The starting design was a 93-residue helical minibinder against the acylphosphatase of Archaeoglobus fulgidus. All structures and outcomes described here were predicted by computation and remain unverified by measurement.

Target sequence: MIALEIYVSGNVQGVGFRYFTRRVARELGIKGYVKNLPDGRVYIYAVGEELTLDKFLSAVKSGPPLATVRGVEVKKAEIENYESFEVAY

Starting design: SKEEKMIEKIIKLLEGLLKKLENGEEYDKDYLKIVGYGAYDFAENFKAPDPKKDREIKKMAKEIFKKLEAMNLSKDQFIEILKLLIELMKKMQ

Modelled complex:
């Protein structure tokens, strides 16, 4: 189990990105949250097995149909306990 | 404008999906939900100049979101949701 902080840039807000992320995370059993940042990026905190997070990152890089993902920055983070994966505000 | 072009893009996408469902073509429930969340998210971030119209748009969007969040949506329920989303997008034009 590892934790990641993920920053997604592009045309990624107002296009269903957070709900797409929640759906993918829940299907994969990833815990954490996703939120919109004031600077126009999407922030994701994700906890899961390394191979599962690789699948999750691949999905995030593709994004939902209305999004244009231009960049994904990944940083390792401390593990925090979450019961599920949620959209935060 | 950029918003007007996005509204037109969303309507075209929704109408294409609706046509597929009504014609009995195979469809992907996950893809339908993802597109539905996209249209909802766009409507929630949209700001109509008329405050009464803006409130109507937000009310419609919330009602559609509740339907999208339902589990085990049927084909007929997706058809209803797609029609409501198209109506919502057209109200924003």

Helix 2 of the binder made most of the interface. Its D41 hydrogen-bonded to the backbone of target V15 and G16 and formed a salt bridge with target R18. Binder Y37, Y40 and F65 gathered around target Y19, while binder I10, Y31 and I34 covered the target's P64–L66 loop. Binder D30 and E69 paired with target R23 and R22, respectively.

Each mutant is compared with the parent, the best design at that point. Residues belong to the binder unless marked as the target's.

## F42L

Predicted binding of the F42L mutant was far weaker than the parent's. F42, on helix 2, only grazed target G14, yet leucine left the binder without a reliable placement. The ring may support the interface in a way its contacts do not show.

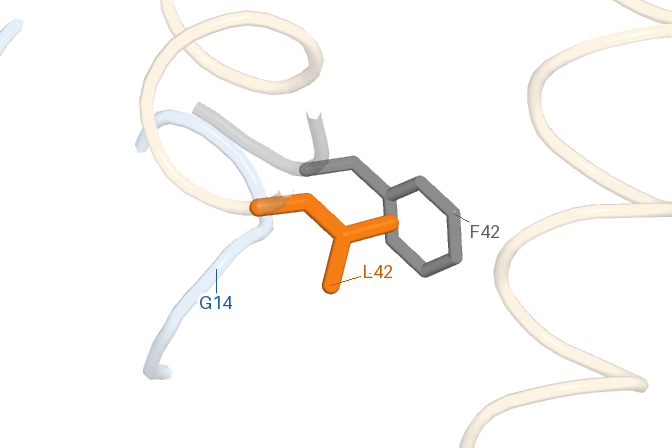
F42L beside target G14, with the old side chain in gray, the new one in orange and the target in blue. Dashes in these pictures mark polar contacts in a single prediction; some don't hold up in repeat predictions, and the text doesn't count them.

## F65W

The F65W mutant should bind about as well as the parent. On helix 3, tryptophan lay against target Y19 as phenylalanine had, and Y37 gained a hydrogen bond to target R23. Either ring seemed to serve, and the parent was retained.

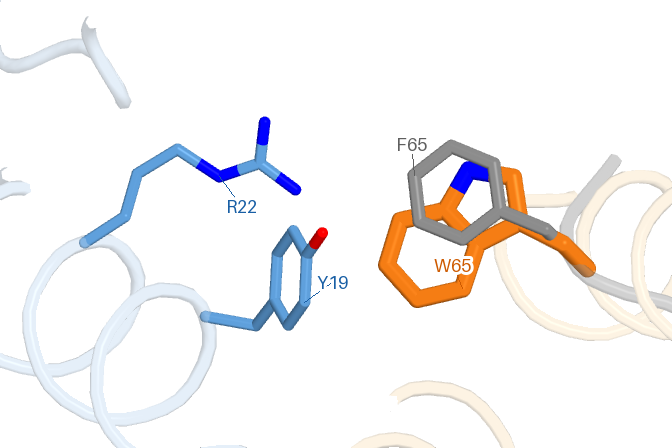
F65W with target Y19 and R22.

## D41Y

In the D41Y mutant, modelled recognition of the target was much poorer, and no dependable pose emerged. The small carboxylate on helix 2 had engaged both the backbone of target V15 and G16 and the charge of target R18. A bulky, neutral ring probably could not do both.

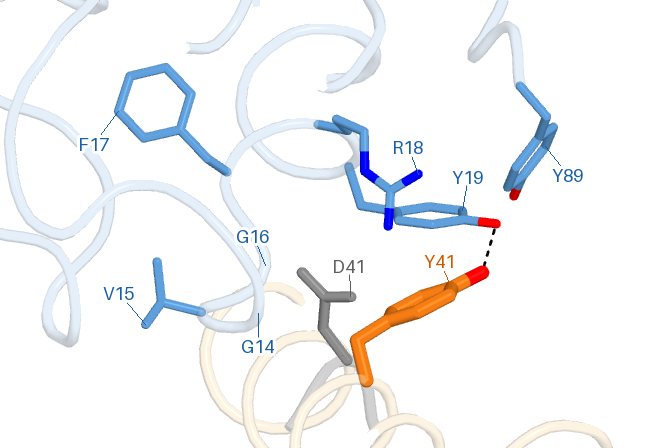
D41Y with target G14 through Y19.

## L13Y

For L13Y, computed binding fell far below the parent's. Leucine on helix 1 had brushed target L66, whereas tyrosine reached target P65. I34 also met target R23, and two like-charge pairings disappeared. These apparently helpful changes do not explain the loss.

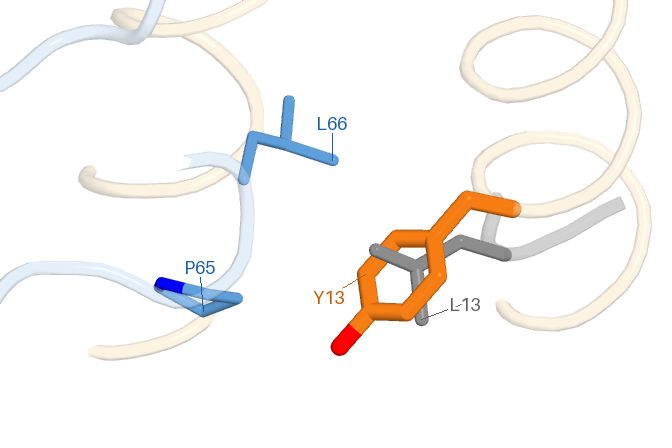
L13Y with target P65 and L66.

## N45Y

The N45Y mutant should bind more avidly than the parent, and it became the new parent. Both side chains rested on target G14 from helix 2. Glycine leaves its backbone exposed, and a flat ring may cover that surface better than a small amide.

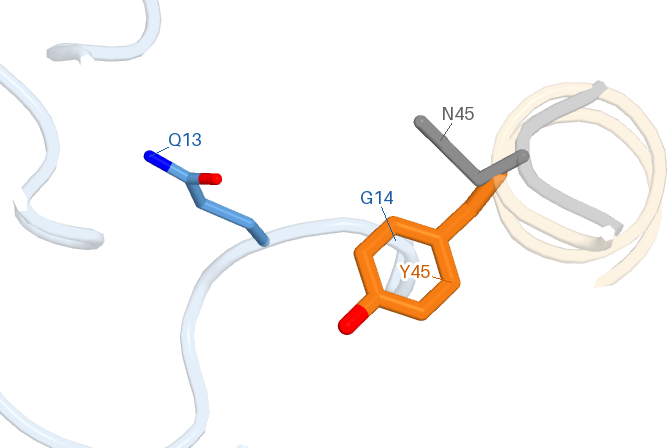
N45Y with target Q13 and G14.

## K33Q/Y37D/G38W/F65W

With K33Q/Y37D/G38W/F65W, predicted recognition was far poorer, and the complex could not be placed with confidence. K33 had lain against target R23, and Y37 and F65 against target Y19. G38 had sat close to the target's G14–G16 loop. Crowding by W38 or loss of the Y37 ring could be responsible, but neither was isolated.

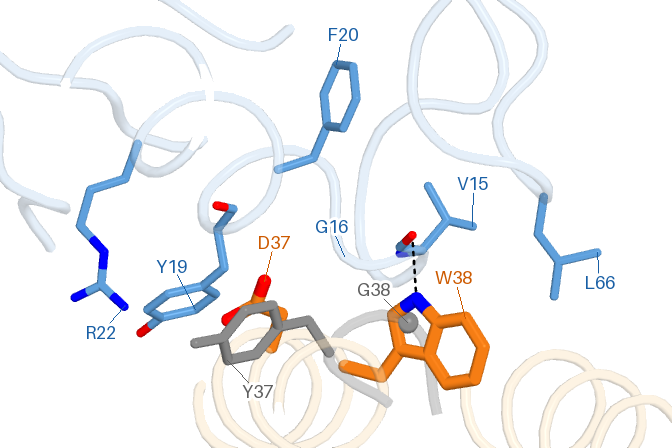
Y37D and G38W with target V15, G16, Y19, F20, R22 and L66.

## M6L

Binding of the M6L mutant was predicted to be weaker than the parent's. Methionine on helix 1 lightly touched target N11 and L66, while leucine kept no lasting contact. The shorter, branched side chain may have lacked the reach.

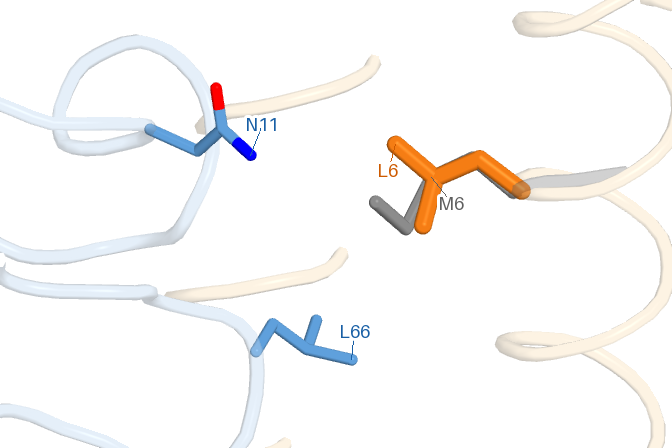
M6L with target N11 and L66.

## Y37L

The Y37L mutant should hold the target less tightly than the parent. Leucine still met target Y19 from helix 2, and I34 gained contact with target R23. A broad ring probably suited the target's tyrosine better than an aliphatic group did.

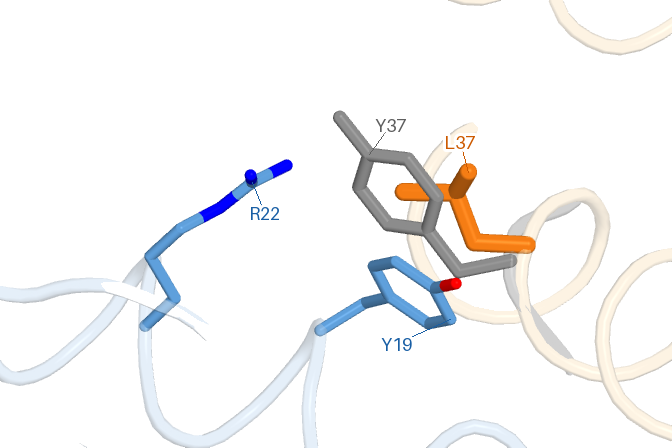
Y37L with target Y19 and R22.

## F65V

In the F65V mutant, computed recognition was much poorer. Valine no longer reached target Y19. Although D30 gained packing against target R23, I34 left target P64 and the bridge from E69 to target R22 broke. Since tryptophan was tolerated, position 65 seemed to need a large ring.

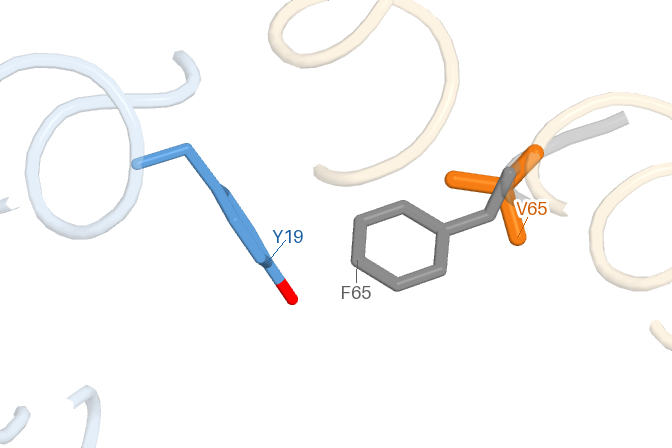
F65V with target Y19.

## D30M/Y31L/G38I/F42Y

Expected binding of D30M/Y31L/G38I/F42Y, all on helix 2, was weaker than the parent's. M30 traded a salt bridge for packing against target R23 and E27, L31 lost target P65, and Y42 still skimmed target G14. I38 reached target V15 and P65, I34 lost target P64 and P65, and L13 replaced I10 against target L66. This rearranged hold on the loop may have fitted less well, though no single edit can be blamed.

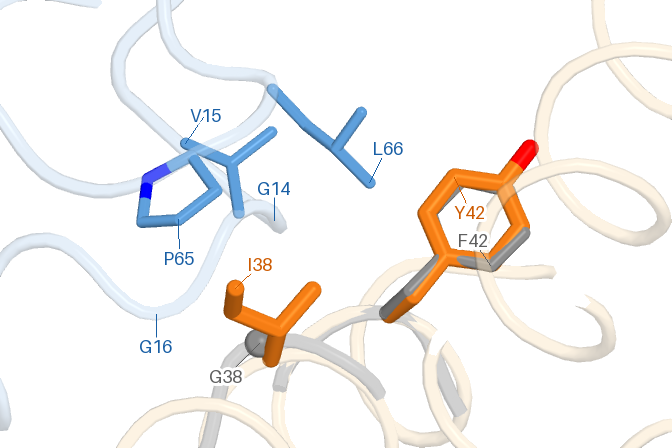
G38I and F42Y with target G14, V15, G16, P65 and L66.

## F42D

The F42D mutant should bind far less avidly than the parent. As with leucine, the slight contact with target G14 gave way to an uncertain pose. Removing the ring was the common factor, and a charge beside D41 may have added to the cost.

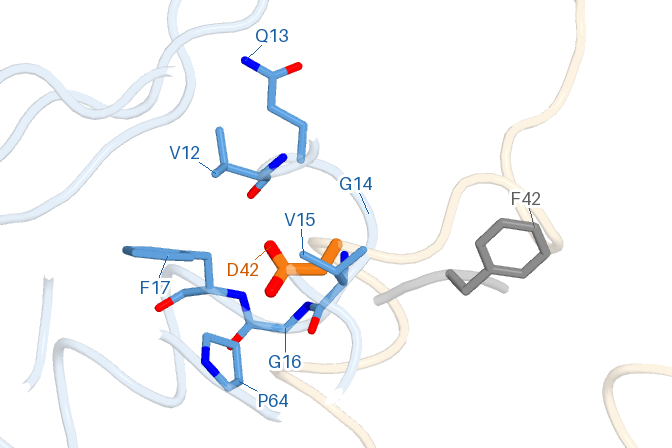
F42D laid onto the parent's pose, with target V12 through F17 and P64.

## A39L

With A39L, modelled recognition was far poorer, and no convincing complex formed. Alanine on helix 2 had only just reached target L66. Leucine may have been too large for the space there.

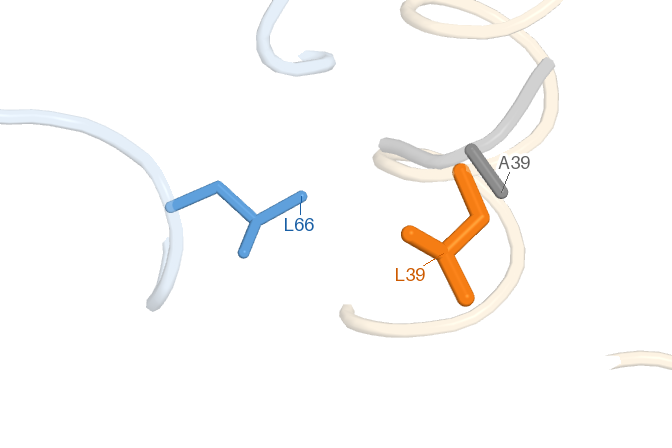
A39L with target L66.

## D30R/Y31E/Y45N/L73D

Predicted binding of D30R/Y31E/Y45N/L73D was weaker than the parent's. R30 bridged to target E27 but placed a positive charge against target R23, the former partner of D30. E31 lost target P65, N45 stayed on target G14, and loop position 73 remained out of contact. Undoing the favorable N45Y edit probably contributed.

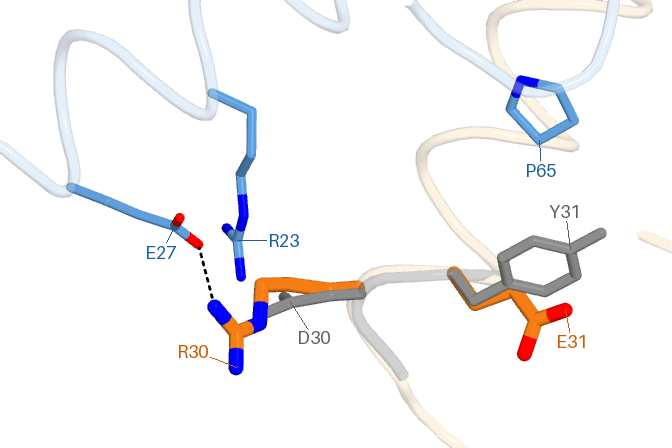
D30R and Y31E with target R23, E27 and P65.

## E69K

The E69K mutant should bind much less tightly than the parent. Glutamate on helix 3 had formed a salt bridge with target R22, whereas lysine found no stable partner. Reversing the charge likely cost more than closer contact between F42 and target G14 could repay.

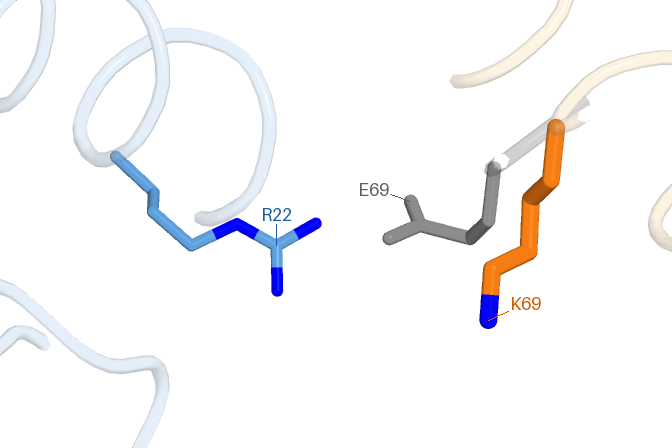
E69K with target R22.

## K33L/A39P/Y45S/A70K

In K33L/A39P/Y45S/A70K, computed recognition was much poorer. Contact thinned between position 33 and target R23 and between position 45 and target G14, although D41 gained contacts with target G14 and V15. P39 still grazed target L66, and loop position 70 stayed clear. Losing the Y45 ring and putting proline within helix 2 are both plausible causes.

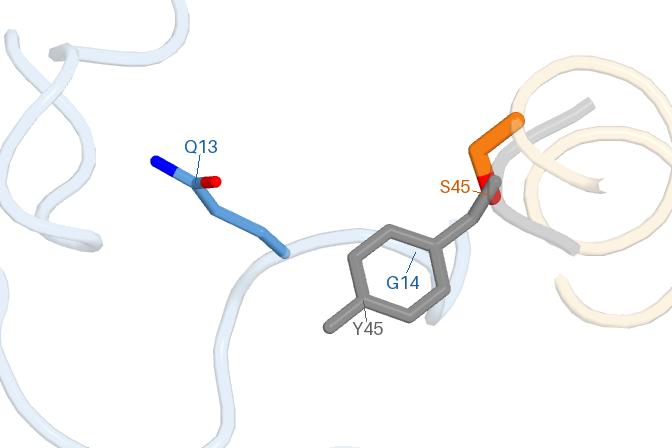
Y45S with target Q13 and G14.

## F42N

For F42N, expected binding was far weaker than the parent's. Replacing the ring near target G14 again left no trustworthy pose. Aliphatic, acidic and neutral polar replacements had now fared alike, suggesting a need for an aromatic side chain.

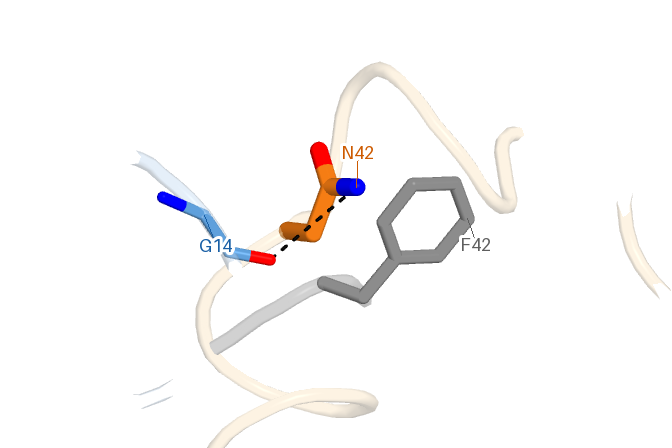
F42N with target G14.

## K33I

The K33I mutant should bind more tightly than the parent, and the edit was carried forward with N45Y. Isoleucine on helix 2 kept lysine's packing against target R23 without its positive charge, presumably relieving repulsion. Y37 also reached target R23, and D41 added a hydrogen bond to the backbone of target G14.

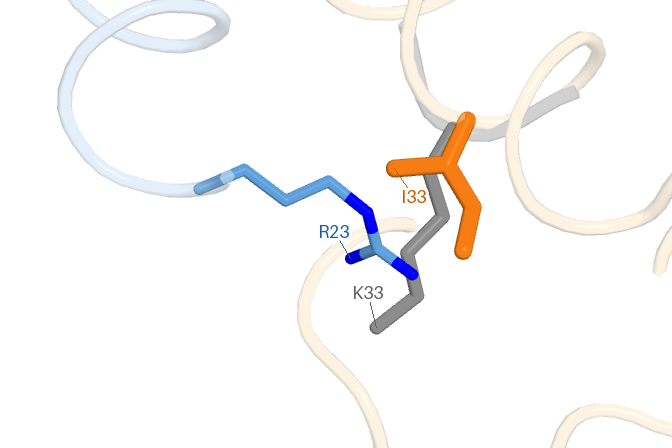
K33I with target R23.

## I34D/K75D/F78L/M89Q

In I34D/K75D/F78L/M89Q, predicted recognition was better, and all four edits were kept. I34 had rested against target F20, P64 and P65. Of these, D34 kept only target P65, but it formed a salt bridge with target R23, against which I33 and Y37 no longer packed. V35 gained target P65, and Y37 hydrogen-bonded to target R22. The other three positions, on helix 4, made no lasting target contact before or after. The new bridge is a plausible cause, but I34D was never tried alone.

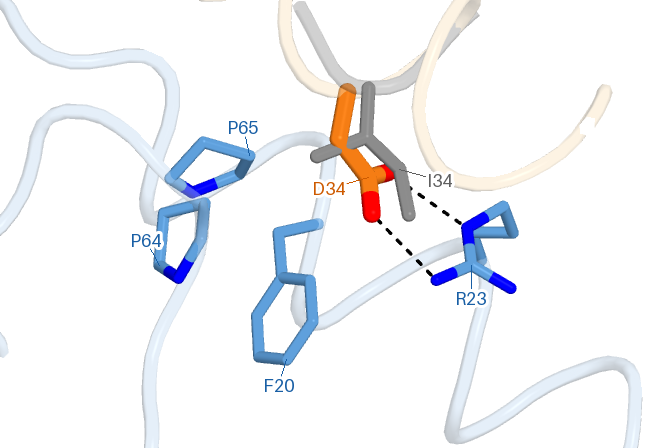
I34D with target F20, R23, P64 and P65.

## The resulting design

The best design overall carried K33I/I34D/N45Y/K75D/F78L/M89Q. It was predicted to bind far better than the start, with a confidently modelled interface.

Final sequence: SKEEKMIEKIIKLLEGLLKKLENGEEYDKDYLIDVGYGAYDFAEYFKAPDPKKDREIKKMAKEIFKKLEAMNLSDDQLIEILKLLIELQKKMQ

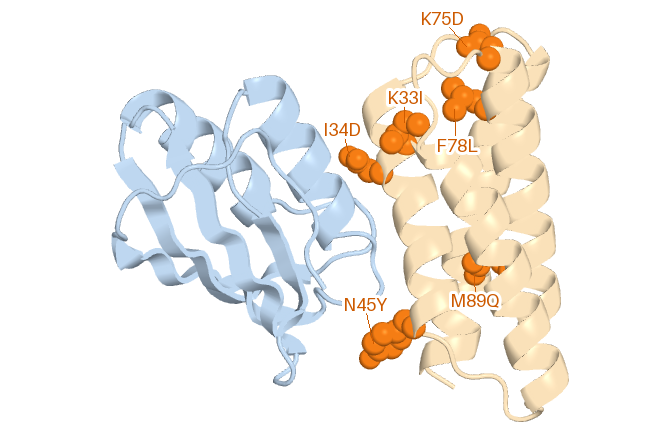
The whole final complex, with the target in pale blue, the binder in pale orange and side chains that differ from the start as orange spheres.

At the target's G14–G16 loop, the predictions favored aspartate at binder position 41, engaging the backbone and target R18, with aromatic rings at 42 and 45. Around target Y19, they favored tyrosine at 37 and phenylalanine or tryptophan at 65, alongside the unvaried Y40. At target R22 and R23, they favored glutamate at 69, isoleucine over lysine at 33 and, on the evidence of combined edits only, aspartates at 30 and 34. In the best design, K9, I10, Y31, D34 and V35 covered target P65 and L66.

The predictions argued against positive charges facing the target's arginines, against replacing the interface rings with smaller side chains, and against extra bulk at 13, 39 and 41. They also favored keeping M6, L13, A39 and F42, whose light contact with the target did not make them free to change.